The target is a winged helix DNA-binding domain-containing protein from Polynucleobacter.

Target sequence: MNDNALDVLEKIQAVRSWGKENLPFYESVIANDLIIFLAIEFVKGKPLTVKRLFASLPYSYTAVRQHYKRLFKDGWVEHISDDRDRRIKYIKPSERFINVIEAYVQTIKHAFTPPRVIST

Starting minibinder sequence: DKKLQKQLDEISKKIKKLYNILKKLIEKKDTKNLEDIEKEYERISVSLYRLIIAIYRDGDEKLIEQARQVQKSNLKLFFALKELREIKEEQQQ

Backbone model:
């Protein structure tokens, strides 16, 4: 294992440290997968229902629902009911979620952007 | 659907208008009306999301692509608004 590997591993550690302080439920694998899936769907722009979210992750319905309820309770996501069937709930990311995801993406980009090889 | 196209055009115009206002306010560091602008953004954001649901349900592929472009513009508006908020917080510190 070379010096480049140490550099990469230290950057991963820094990103994880940032995540621990800034992301909700950071130490739960299920919560992390849920947050990343929500972020990806938000960036794609296609409307996401609660039903499709629960069907899209490789965990039990009960486990995903438990983590999702905490995100909803804590104001990370909002619901918009379907105007044709009020049982259908669409997930709208909150301002808080958008800000945290942007910060997370920028933190990763910064950690893995090589320093410019330039004269000083 | 002509109704969905009209609604998308109307909300796109609102987004562009508000973005141009925000650009000027950021340049001037004018934060007096920030809270009113944030309220207007929230109304636009909710209206757009409901329109996007309707477009994915009833619209054709061309209209869906147009809706995606409006979503990108709305996200630019969000971050411009955040920038003005940061300016106001600096002015109060």

All structures and effects on binding described here are computed predictions, not measurements.

## Trial 1

S45R+D58R+F78Y alters the starting binder, our first working design. S45 hydrogen-bonds to target K92, D58 forms a salt bridge with target R84, and F78 rests against target E95, I98 and N99.

Placed in the working design, these mutations shift predicted binding very unfavorably and are dropped. Y78 gains a hydrogen bond to target N99, but R58 loses the salt bridge and R45 brings positive charge beside target K92. Mismatched charges are the likely problem.

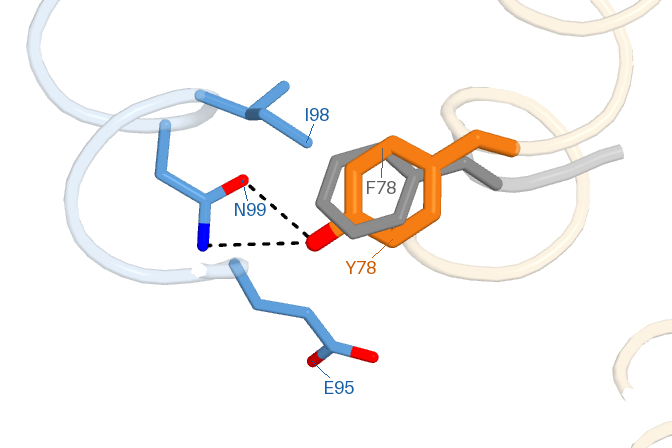
F78Y with target E95, I98 and N99; close-ups show old side chains in gray, new ones in orange and target residues in blue. These views use one predicted model apiece and draw its polar contacts as dashes; some don't hold up in repeat predictions, and the text doesn't count them.

## Trial 2

E35K+F78T changes E35, which has no steady target contact, and F78, which lies against the target helix bearing E95, I98 and N99.

In predicted binding, the pair makes the binder superior, and both mutations join the working design. K35 makes no steady contact and T78 touches only target E95. Elsewhere, binder Y41 reaches target E95, F79 reaches target I98, and Y56 replaces Q71 in hydrogen-bonding to the target's G45 backbone. Removing the ring may let the helices settle differently.

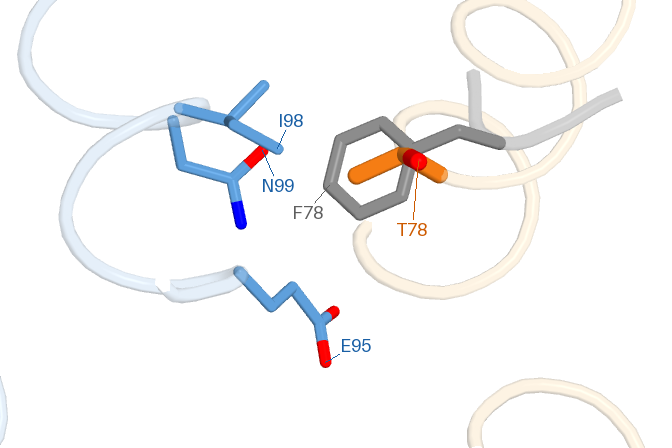
F78T with target E95, I98 and N99.

## Trial 3

In R50P+R68L+L81F, the original R50 contacts target I80, R68 hydrogen-bonds to the target's K44 backbone, and L81 grazes target E95.

Modelled binding strength seems far lower than for the working design. P50, L68 and F81 touch target I80, G45 and E95 respectively, but binder S45 loses its bond to target K92. Proline lacks a backbone amide hydrogen and may distort the binder's second helix.

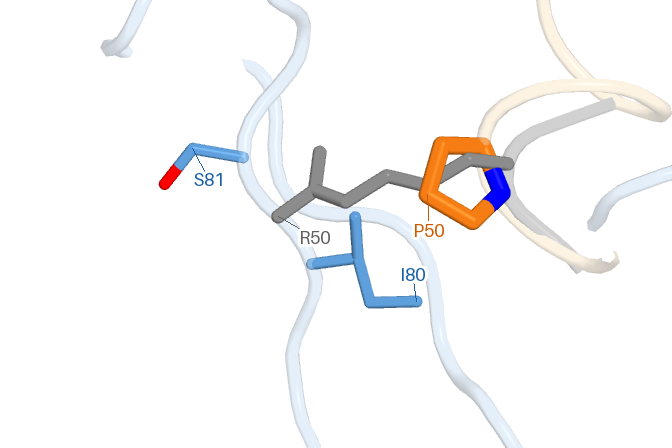
R50P with target I80 and S81.

## Trial 4

Next comes Y49T+Q71H+K82V. Y49 nestles among target strand residues I80, Y90, I91 and K92, hydrogen-bonding to the I91 backbone. Q71 bonds to the target's F42 backbone, and K82 touches target N99.

The thing to know is that this set weakens the predicted interaction. H71 and V82 retain their partners, whereas T49 reaches only target I80. Threonine is probably too small to replace the ring.

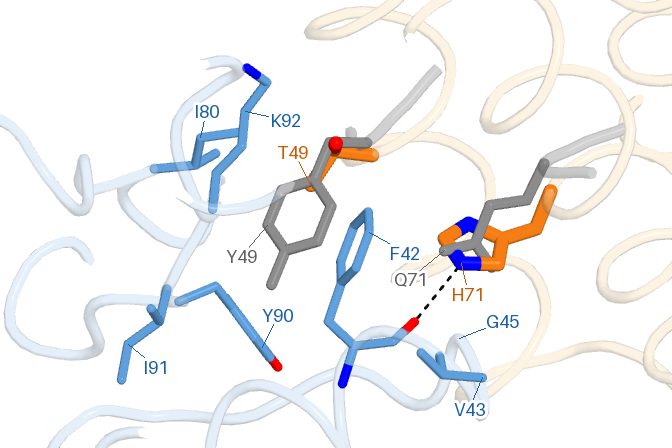
Y49T+Q71H with target F42, G45, I80, Y90, I91 and K92.

## Trial 5

E42D+Y49W+I53W replaces the strand-facing Y49, along with E42, near the like-charged target E78, and I53, which leans on target P47 and Y90.

Binding of this variant is computed to be much weaker than that of the working design. It cannot be placed reliably on the target, so its contacts are unknown. The tryptophans, one helical turn apart, may overcrowd the interface.

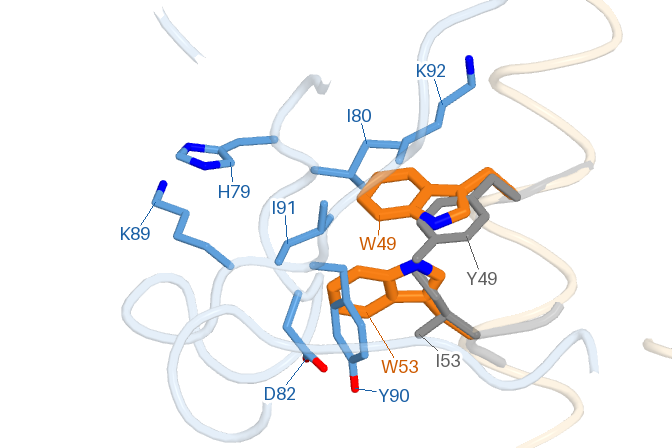
Y49W+I53W overlaid on the working design's pose, with target I80, Y90, I91 and K92.

## Trial 6

V46L+R57L+L75F alters V46, which brushes target I80 and K92, and L75, which touches target F42. R57 forms salt bridges with target loop residues D82 and D83 while lying against target R84.

Introduced into the working design, the set shifts predicted binding unfavorably. L46 meets target I80 and F75 meets target I98, but L57 only skims target R84 and Y90. The added hydrophobic contact apparently cannot repay the lost salt bridges.

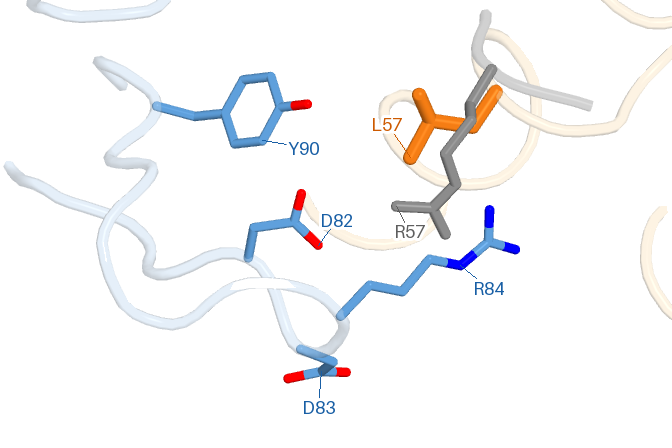
R57L with target D82, D83, R84 and Y90.

## Trial 7

Y56F+T78F restores the ring where T78 touches target E95. It also removes the hydroxyl of Y56, which covers target G45, K46 and P47 and bonds to the G45 backbone.

For binding, the pair is expected to make the binder inferior to the working design. F78 regains target I98 and N99, F56 loses target G45, and binder Y41 leaves target E95. This fits a preference for a small residue at 78, although the missing hydroxyl could also matter.

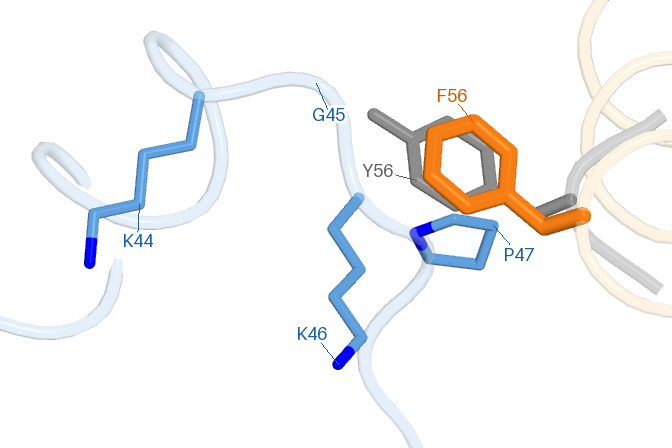
Y56F with target K44, G45, K46 and P47.

## Trial 8

Y41R+R68D replaces Y41, which rests on target E95, and R68, which bonds to the target's K44 backbone.

Predicted binding strength seems about level with the working design, which is retained. R41 forms a salt bridge with target E95, while D68 has no steady partner. The gain and loss may cancel, or both may be minor.

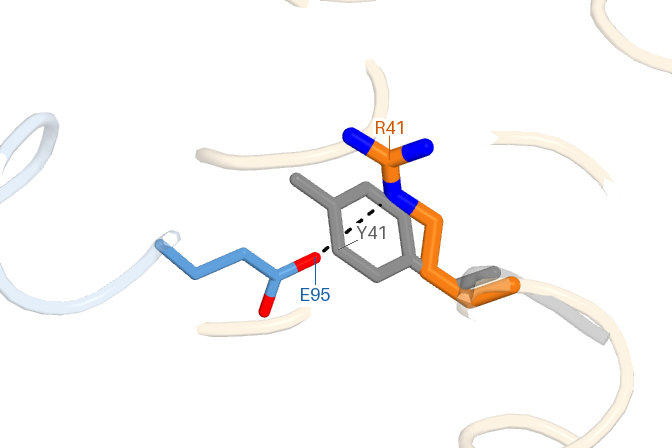
Y41R with target E95.

## Trial 9

In Q71Y+F79N, the original Q71 bonds to the target's F42 backbone, and F79 lies against target I98 and E102.

This pair leaves the predicted interaction essentially alone and is not kept. Y71 preserves the bond and leans on target F42 and G45, while N79 hardly reaches target E102. Binder L75 and T78 pick up target I98, perhaps compensating for the lost phenylalanine.

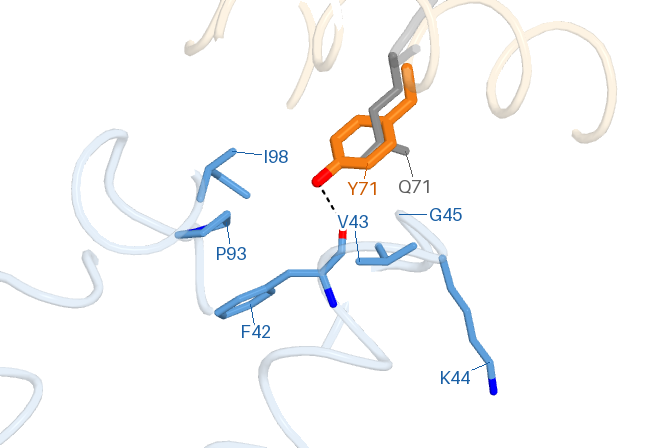
Q71Y with target F42, G45, P93 and I98.

## Trial 10

S45K+Y49Q+R85F changes S45, the hydrogen-bond partner of target K92; Y49, on the target strands; and R85, salt-bridged to target E95.

Here the modelled binding is far weaker than that of the working design. K45 pairs with target E95 but sits near the positive target K92. Q49 loses target Y90 and I91, and F85 has no steady contact. Charge repulsion and loss of the ring at 49 plausibly both contribute.

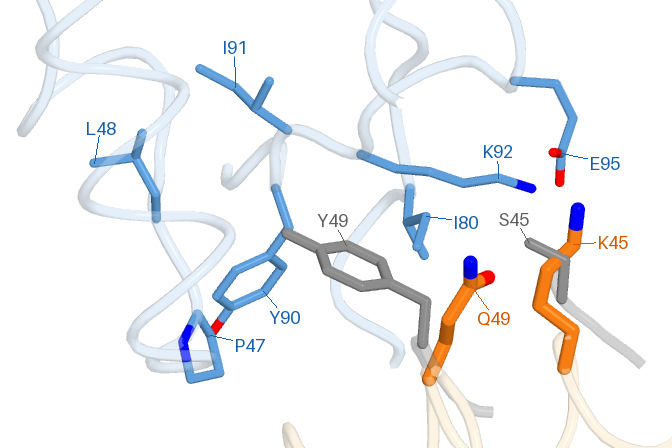
S45K+Y49Q with target I80, Y90, I91, K92 and E95.

## Trial 11

Q71N+F79L+R85Q shortens Q71, bonded to the target's F42 backbone; F79, against target I98 and E102; and R85, paired with target E95.

Placed in the working design, the set leaves predicted binding about where it was and is not adopted. N71 keeps the backbone bond, L79 still touches target E102, and Q85 hydrogen-bonds to target E95. Each replacement seems to preserve enough of the old role.

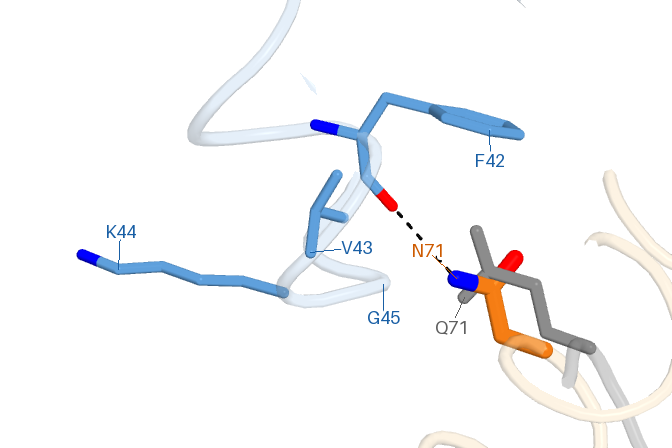
Q71N with target F42, V43, K44 and G45.

## Trial 12

Y41M+Y49R+I53V swaps out Y41, on target E95; Y49, on the target strands; and I53, on target P47 and Y90.

In predicted binding, this makes the binder far inferior to the working design. No dependable bound arrangement emerges, so contacts cannot explain the result. One possibility is that R49 both forfeits aromatic packing and repels target K92.

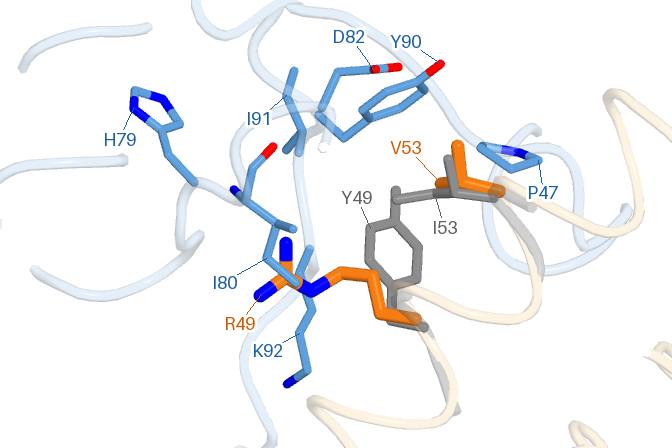
Y49R+I53V overlaid on the working design's pose, with target P47, I80, Y90 and K92.

## Trial 13

R50W+T78Y puts aromatic rings in place of R50, which touches target I80, and T78, which touches target E95.

Computed binding strength seems much lower than for the working design. W50 adds target D82 and Y78 adds target I98 and N99, yet binder Y41 loses target E95 and S45 loses its bond to target K92. Bulky residues may gain local contacts while displacing others.

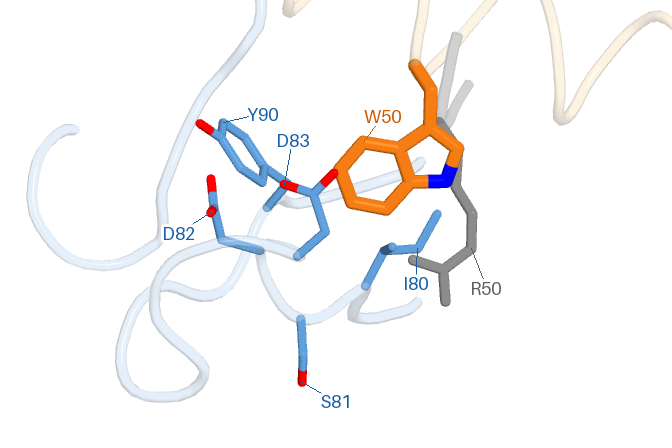
R50W with target I80, S81, D82, D83 and Y90.

## Trial 14

Y41L+E42D+R57L changes Y41, against target E95; E42, near target E78; and R57, paired with target D82 and D83.

The point to note is that this set greatly weakens the predicted interaction. The binder's placement is too uncertain to read contacts. Leucine cannot form salt bridges, as in trial 6, but the larger drop suggests that the accompanying mutations also matter.

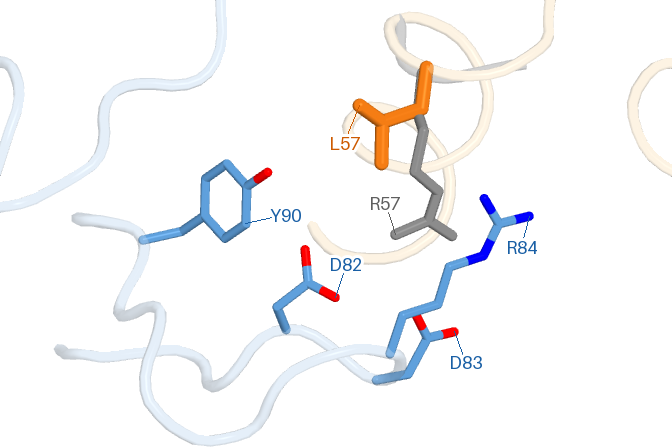
R57L overlaid on the working design's pose, with target D82, D83, R84 and Y90.

## Trial 15

I52M+Q71D alters I52, which contacts target P47, and Q71, which bonds to the target's F42 backbone.

This variant's expected binding is roughly on par with that of the working design, which stays unchanged. Both new side chains only graze the target, while binder Y49 reaches target P47. The original contacts at 52 and 71 appear dispensable.

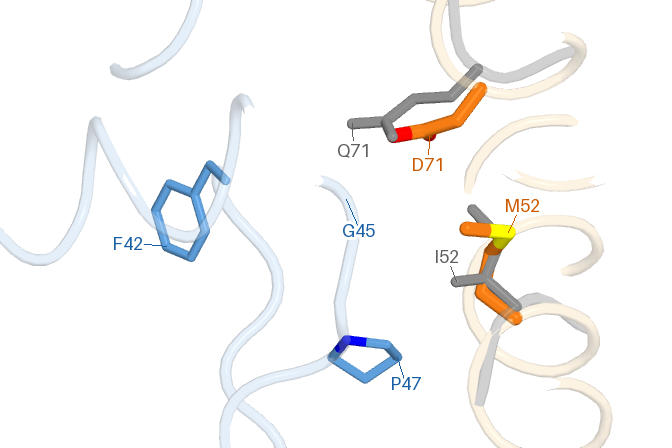
I52M+Q71D with target F42, G45 and P47.

## Trial 16

E42F+I53A+Q71N replaces E42, near target E78; I53, on target P47 and Y90; and Q71, bonded to the target's F42 backbone.

In the working design, these mutations shift predicted binding very unfavorably. F42 scarcely meets target E78, and A53 and N71 keep their partners, so the contacts explain little. Since Q71N is tolerated in trial 11, suspicion falls on thinner packing at 53 or the ring at 42.

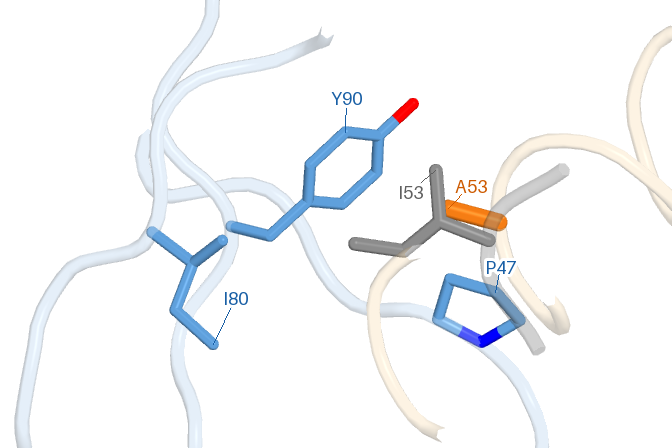
I53A with target P47, I80 and Y90.

## Trial 17

Y49F+Q69K+K82S removes the hydroxyl from Y49, which lies on the target strands and bonds to the target's I91 backbone. Q69 has no steady contact, and K82 touches target N99.

In predicted binding, the set makes the binder superior to the working design, and all three mutations are kept. F49 loses the hydrogen bond but retains target I80, Y90, I91 and K92. K69 has no steady partner, S82 only brushes the target, and binder Q71 and T78 gain target G45 and I98 respectively. The ring at 49 seems to matter more than its hydroxyl, though no single mutation can be credited.

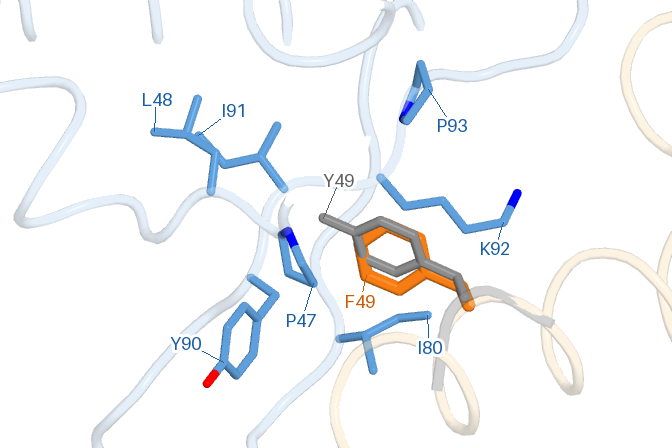
Y49F with target I80, Y90, I91 and K92.

## What the predictions favor

The best design overall comes from trial 17 and carries E35K+Y49F+Q69K+F78T+K82S, with better predicted binding than the start.

Final sequence: DKKLQKQLDEISKKIKKLYNILKKLIEKKDTKNLKDIEKEYERISVSLFRLIIAIYRDGDEKLIEQARKVQKSNLKLTFALSELREIKEEQQQ

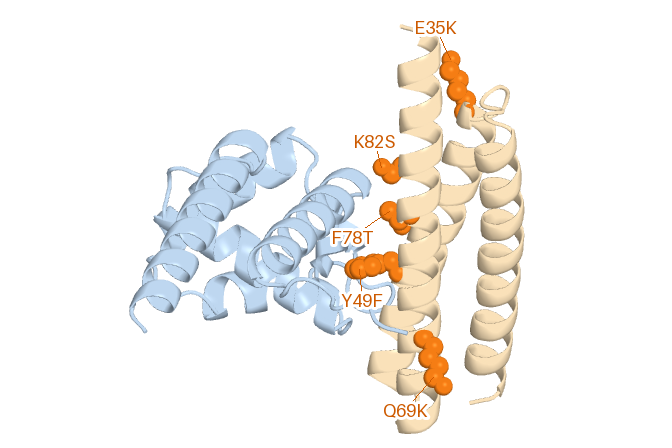
The final complex, with the target pale blue, the binder pale orange and side chains that differ from the start as orange spheres.

Because the mutations come in groups, preferences at individual positions are inferences. The binder's second helix appears to carry the interface. The predictions favor phenylalanine or tyrosine at 49 against target I80, Y90, I91 and K92, isoleucine at 53 against target P47 and Y90, and tyrosine at 56 over target G45 to P47. Around this core, they favor a small hydrogen-bonding serine at 45 for target K92, arginine at 57 for target D82 and D83, and aspartate at 58 for target R84.

On the binder's third helix, they favor a small residue such as threonine at 78, facing target E95 and I98. Binder positions 52, 68, 71, 79 and 85 appear more forgiving. The predictions argue against positive charge at 45 or 58, tryptophan or nonaromatic residues at 49, proline or tryptophan at 50, resizing 53, leucine at 57 and aromatic rings at 78. They also favor leaving binder E42 in place, despite its nearness to the like-charged target E78.